An asparagine in a surface loop of pyrrolidone-carboxylate peptidase from Lactobacillus johnsonii marks the site where two helices and a loop of an 87-residue minibinder meet the target. Beside it lies a hydrophobic patch of strand residues, bordered by charged side chains.

Target sequence: MKILVTGFDPFGGDKINPAIEAVKRLPAEINGAEIIKLEIPTVFNKSAEVVKKAIEKEKPDYVLNVGQAGGRFGLTPERVAININDGRIPDNEGYQPLGEPIHEDGETAYFTQLPIKAEAKAIRDAGLPASVSNTAGTYVCNHIMYQVQYMRDKEFPNIKAGFIHIPFLPEQVVNRPNTPSMALGDIVKGLTAALSAIVERDGKGDIKAVEGANH

Starting binder sequence: MSKLGIDVDKDDEEEIIEKVFEFLRNNKKNKRKLFKLLFFLIYQEYGDYGGDNYDDYEYYDYSEFGLDIDKKYTAKEILEKMEEAAQ

In silico complex, binder last:
Amino acid sequence: MKILVTGFDPFGGDKINPAIEAVKRLPAEINGAEIIKLEIPTVFNKSAEVVKKAIEKEKPDYVLNVGQAGGRFGLTPERVAININDGRIPDNEGYQPLGEPIHEDGETAYFTQLPIKAEAKAIRDAGLPASVSNTAGTYVCNHIMYQVQYMRDKEFPNIKAGFIHIPFLPEQVVNRPNTPSMALGDIVKGLTAALSAIVERDGKGDIKAVEGANH
Amino acid sequence: MSKLGIDVDKDDEEEIIEKVFEFLRNNKKNKRKLFKLLFFLIYQEYGDYGGDNYDDYEYYDYSEFGLDIDKKYTAKEILEKMEEAAQ
Repeated sequence: MKILVTGFDPFGGDKINPAIEAVKRLPAEINGAEIIKLEIPTVFNKSAEVVKKAIEKEKPDYVLNVGQAGGRFGLTPERVAININDGRIPDNEGYQPLGEPIHEDGETAYFTQLPIKAEAKAIRDAGLPASVSNTAGTYVCNHIMYQVQYMRDKEFPNIKAGFIHIPFLPEQVVNRPNTPSMALGDIVKGLTAALSAIVERDGKGDIKAVEGANH
Repeated sequence: MSKLGIDVDKDDEEEIIEKVFEFLRNNKKNKRKLFKLLFFLIYQEYGDYGGDNYDDYEYYDYSEFGLDIDKKYTAKEILEKMEEAAQ
């Protein structure tokens, strides 16, 4: 089994992106699966071209994209990607789409094939906060999740794909009071637990669990 | 919520999200407005942050829908705004 795991390069003037830093630190093998690590540009469309070439080359069974979502309290597997680019800042090459479809012939939304409830449970069982997210936003993270789903829909129907967001590192928020963070080592531990759950649930579907703050 | 087919008292989070996206699939005009209202629903009802950063919910101006970011609304009220925005 091969799992392609991607992390974004730094964006928005930041010196680091915990996504690629965490991906670099993943074990080469998790629960018997080979982990193929890939850094992707924080650039609309170009990120998809890079991932597509890696899919063609490596022929992975799974694709997990990893990106940072500042302000979140834990790791958040994403349920759905939506067919819109709407960037509140430019990407690293200065492109800032404002309410444009990603693919005019694509679905309005694509839902993950990954066992996101099992991922969240595995991360929590490892002692780390996690929950299922219902929006990856409208910037580069939603974009790549959508693009991989579109590639799957059109060209690679046998891959299973999804996305997980990770929070800020403590060093990114030392001057931002009341902003949550998670140490890089804990992020790596949480991602390792999620990837292990992906392998364990292969061919079984997701678990049934209550995810969310509805009470 | 006749047009959406959502029962906020019986449908779970996953069912509500799926039904909202079916509604969006059939309403290709005004998608940016509908996605803004989706972000408002997700934050207000489920406590999820939108997007790549925690401020996606706060980035959009909701006054065009008669919604105040500092007030609490029910899922039903927000879904009604989505139906209005689709017209």

All structures and binding outcomes here are computed predictions, not measurements. The asparagine is target N134, and the patch comprises V80, I82, A109 and F111. Each trial alters the reference, meaning the best binder so far. Changed residues belong to the binder, and the partners they touch belong to the target.

Trial 1 combines E18W, E45T and G51Q. E18 in helix 1 rests on target F111, E45 in helix 2 has no lasting contact, and loop residue G51 grazes the surface around A69. The variant's affinity is estimated to be close to that of the starting design, which remains the reference. In a shifted pose, W18 covers R79 and F111, T45 reaches H215 and Q51 meets F73. Losses elsewhere may offset these additions.

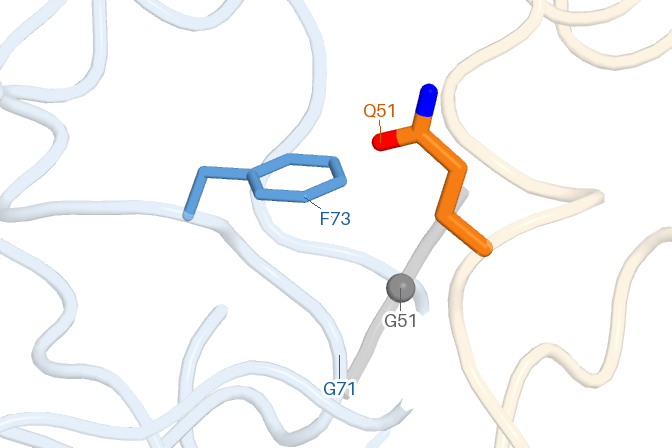
G51Q near target G71 and F73, with the old binder overlaid on the new pose, the old residue gray, the new one orange and the target blue. These views use one predicted model apiece and draw its polar contacts as dashes; the text counts only contacts that most of the models share.

Trial 2 makes the changes E18R, K31E and N53P. E18 lies against target F111, K31 in helix 2 hydrogen-bonds to T108, and loop residue N53 bonds to the G70 backbone. Together they give a greatly improved predicted affinity and are carried forward. R18 stays on F111, E31 only brushes T108, and P53 packs against I89. Proline may stiffen the loop while adding nonpolar contact, although its contribution is not isolated.

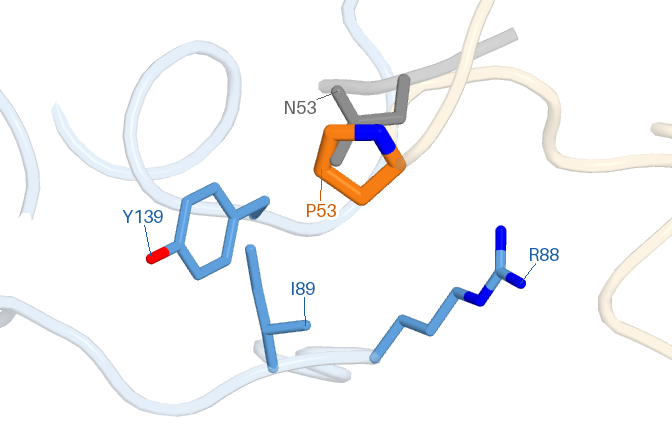
N53P with target R88, I89 and Y139, the old binder overlaid on the new pose.

Trial 3 introduces L24I, L38Y and Y46F into the helices. L24 skims target T108, L38 has no regular partner, and Y46 grazes N134. The mutant is expected to bind more avidly and becomes the reference. I24 settles on T108, Y38 hydrogen-bonds to the N134 backbone, and F46 stays peripheral. Binder D48 also gains hydrogen bonds to N134, so a firmer hold on this asparagine may underlie the joint gain.

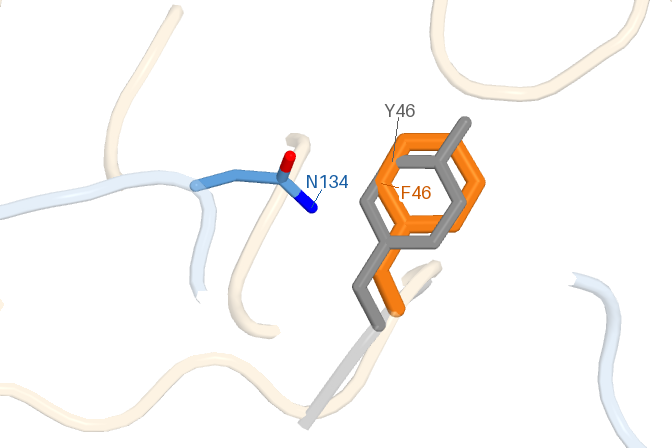
Y46F beside target N134.

Trial 4 tests D48E, lengthening the loop residue that bonds to both the backbone and side chain of target N134. Modelled engagement persists essentially unchanged, and D48 stays. Glutamate keeps both interactions and also touches S133, suggesting that either acid can serve.

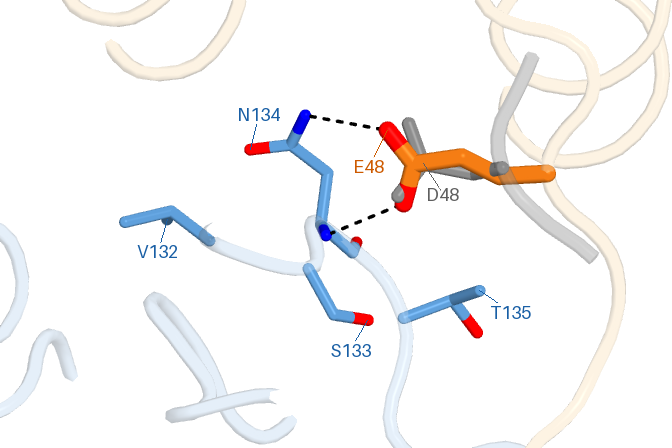
D48E with target V132, S133, N134 and T135.

Trial 5, D56T, replaces a loop aspartate that lies against target R88 and forms a salt bridge with it. Set against the reference, the variant is computed to be slightly better, and the change is kept. T56 only skims T135, G137 and T138, and the bridge is gone. The contacts do not explain this small gain.

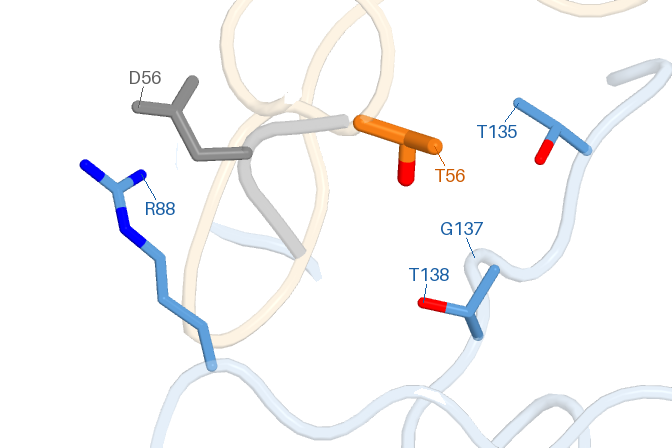
D56T with target R88, T135, G137 and T138.

Trial 6 applies Y54E to another loop residue resting on target R88. The substitution is predicted to be neutral for affinity and is not kept. E54 hydrogen-bonds to the target backbone from T138 to C141. Binder E13 loses its bridge to R79 and binder D48 its bond to the N134 backbone, which may cancel the benefit.

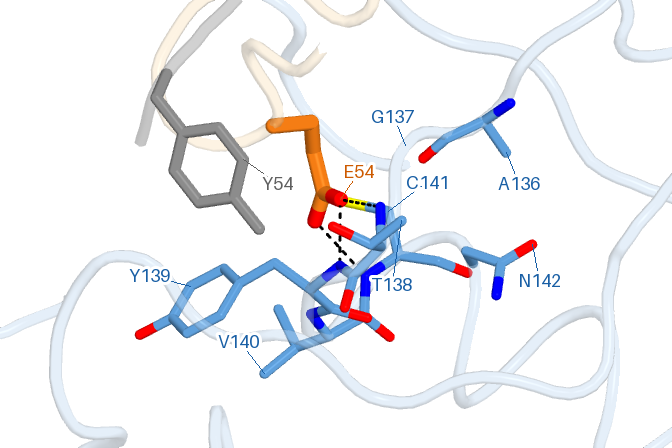
Y54E along target A136 to N142, the old binder overlaid on the new pose.

Trial 7 makes R32Y in helix 2, where arginine touches target G99 and bonds to its backbone. Estimated affinity is close to that of the reference, which stands. Y32 lies across I84, D86 and G99 and hydrogen-bonds to D86, apparently an even trade of polar partners.

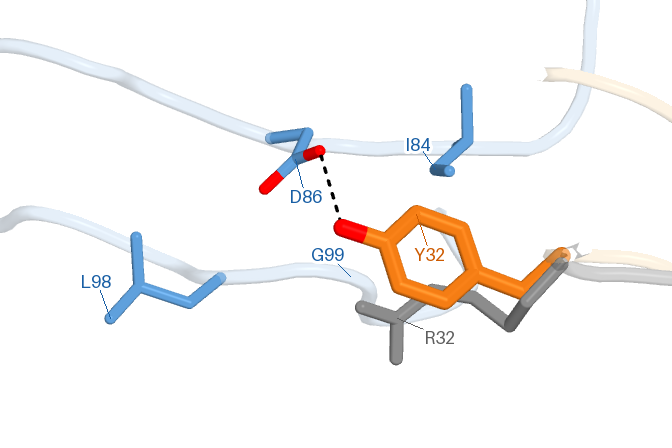
R32Y among target I84, D86, L98 and G99.

Trial 8 tests G50Y at a loop glycine whose backbone hydrogen-bonds to target R72. Predicted affinity is conserved, and glycine is retained. Y50 makes only glancing contact with G70, G71 and R72, and neither it nor binder Y49 keeps a backbone bond to R72. Those bonds seem dispensable or readily compensated.

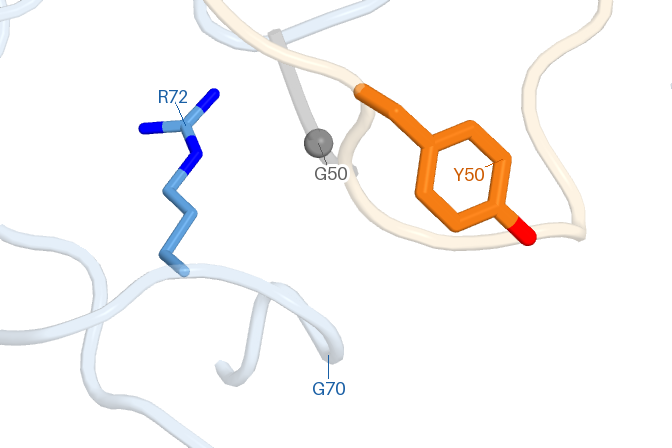
G50Y near target G70 and R72.

Trial 9 combines F21N, R25H and D52V. F21 in helix 1 spans target V80, I82, A109 and F111, while R25 lightly touches E107 and T108, and D52 skims Q68 to G70. The mutant is expected to bind far less avidly than the reference and is set aside. N21 loses V80 and I82, H25 bonds to T108, and V52 meets T135. The pose shifts, and binder I42 leaves N134 and T135. A small polar residue on the hydrophobic patch is a likely cause, though the other changes may contribute.

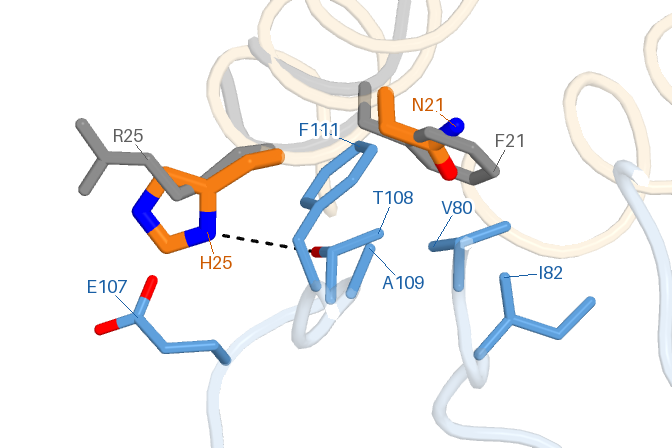
F21N and R25H with target V80, I82, E107, T108, A109 and F111.

Trial 10 brings together E13S, I17M and Y59T. In helix 1, E13 forms a salt bridge with target R79 and a hydrogen bond with N134, and I17 sits against R79, F111 and N134. Loop residue Y59 rests on R88. Modelled engagement wanes sharply, so the reference stands. S13 gives up both polar links and touches N214, M17 adds V80, and T59 still meets R88. Binder D48 also loses its hydrogen bonds to N134. Erosion of the network around that asparagine is a plausible reason, but no single change can be blamed.

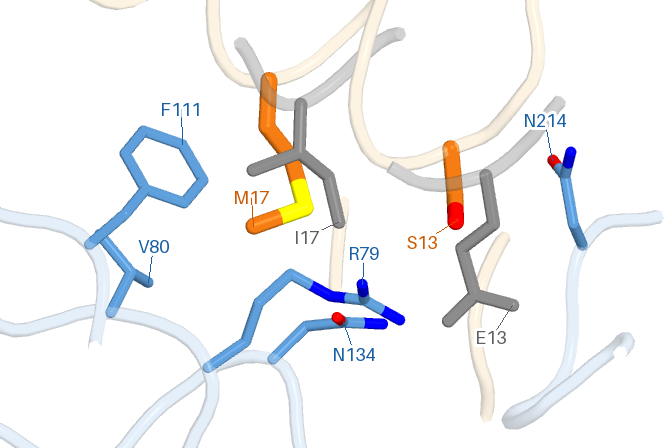
I17M and E13S with target R79, V80, F111, N134 and N214.

Trial 11, I42A, shortens a helix 2 side chain lying on target N134 and T135. The variant is computed to be about equivalent to the reference and is not adopted. A42 hardly reaches T135, but binder D48 now touches that residue and binder F39 meets G137, perhaps making up the difference.

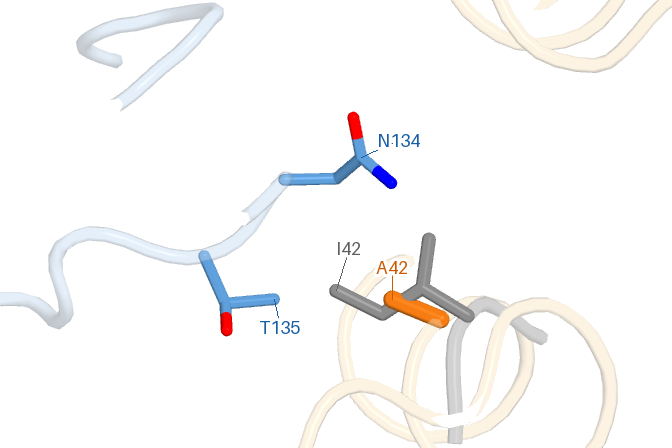
I42A beside target N134 and T135.

Trial 12 introduces F21M, I24M and R25K. F21 covers the target's hydrophobic patch, I24 contacts T108, and R25 brushes E107 and T108. The substitutions are predicted to be neutral together, and none is kept. M21 preserves all of phenylalanine's partners, M24 loosens from T108, and K25 forms a salt bridge with E107. Alongside trial 9, this suggests that position 21 needs nonpolar bulk more than an aromatic ring.

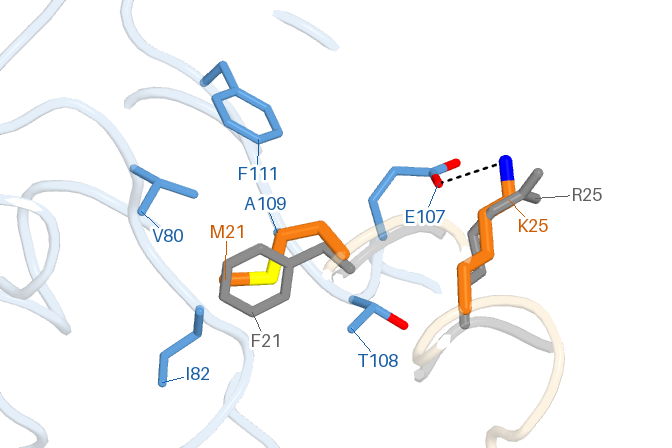
F21M and R25K with target V80, I82, E107, T108, A109 and F111.

Trial 13 combines R18E, R25K and F35Y. R18 leans on target F111, R25 grazes E107 and T108, and F35 in helix 2 covers I82, I84 and T108. Affinity is estimated to be near that of the reference, which is retained. E18 still meets F111, K25 pairs with E107, and Y35 adds hydrogen bonds to the N83 and T108 backbones. The new bonds may only repay the cost of taking polar groups out of water. Reverting position 18 without evident penalty also hints that it did not drive the gain in trial 2.

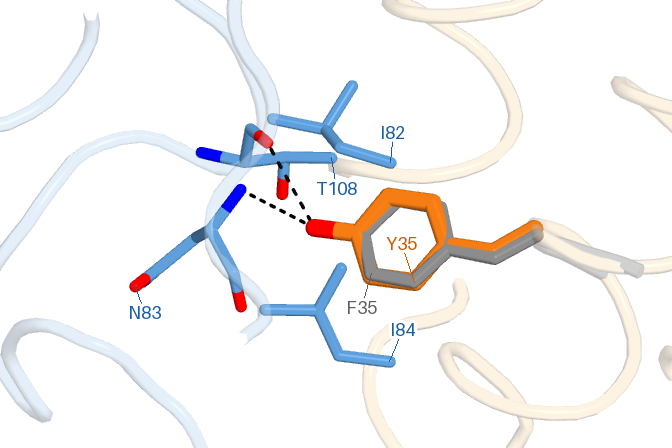
F35Y with target I82, N83, I84 and T108.

Trial 14 tests D52Y at a loop position in faint contact with target Q68, A69 and G70. The mutant is expected to bind much as the reference does, and D52 remains. Y52 lies against G70 and F168 and forms a main-chain hydrogen bond with G70. Why these additions bring no gain is unclear from the contacts.

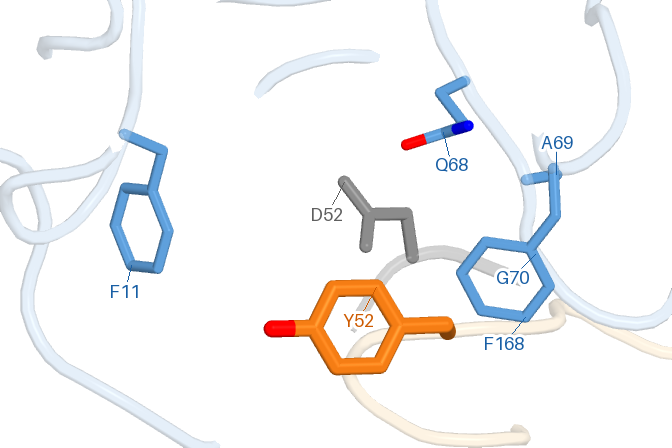
D52Y with target F11, Q68, A69, G70 and F168.

Trial 15 makes E14D, R32K and K76E. E14 in helix 1 forms salt bridges with target R79 and K117, R32 bonds to the G99 backbone, and K76 in helix 3 has no stable partner. The changes leave predicted affinity conserved and are not carried forward. D14 keeps only the R79 bridge, K32 reproduces arginine's contacts, and E76 remains unengaged. The K117 bridge therefore appears optional.

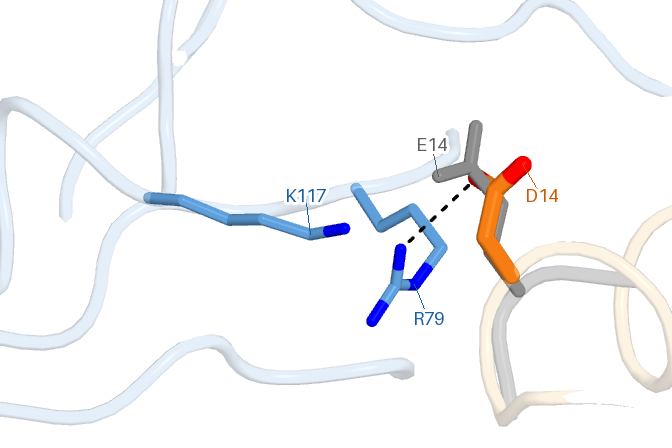
E14D with target R79 and K117.

Trial 16 joins E31T, G51Q and D52Y. All three old residues touch the target only lightly, E31 at N83 and T108, and the loop pair around A69 and G70. Modelled engagement stays about the same, and the reference holds. T31 has no persistent contact, Q51 hydrogen-bonds to H165 and the A136 backbone, and Y52 again meets G70 and F168. Contacts lost at target R72, R79 and R88 may balance these gains.

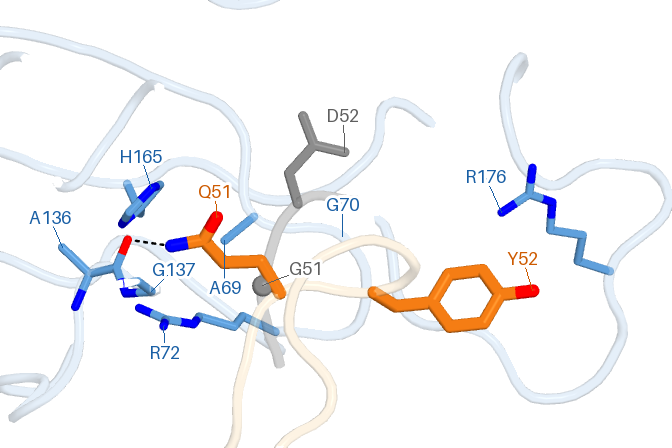
G51Q and D52Y with target A69, G70, R72, A136 and H165.

The best design overall is the variant from trial 5. It carries E18R, L24I, K31E, L38Y, Y46F, N53P and D56T, and is predicted to bind far better than the start, with a confidently modelled interface.

Final binder sequence: MSKLGIDVDKDDEEEIIRKVFEFIRNNKKNERKLFKLYFFLIYQEFGDYGGDPYDTYEYYDYSEFGLDIDKKYTAKEILEKMEEAAQ

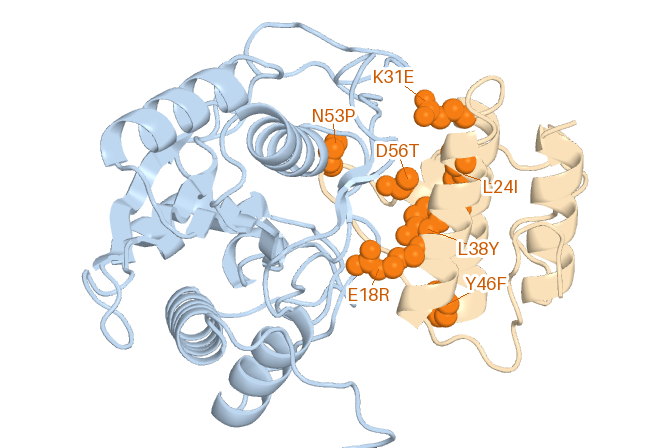
The final complex, with the target pale blue, the binder pale orange and side chains that differ from the start as orange spheres.

The predictions favor a binder that covers the target's hydrophobic patch and surrounds N134 with hydrogen-bonding partners. Binder position 21 suits a large nonpolar side chain, phenylalanine or methionine, supported by I17, F39 and an aromatic residue at 35. Acids at binder positions 13 and 14 face target R79, while binder E13, Y38 and either acid at 48 hold target N134. In the binder loop, the favored design has proline at 53, which arrives with other changes, and threonine at 56, which offers a slight edge. Binder positions 18, 32 and 42 appear tolerant, and larger side chains at 50 to 52 bring no predicted benefit. The combinations to avoid are those that put a small polar residue at binder position 21 or strip the polar links around target N134, bearing in mind that each warning rests on a variant with several changes.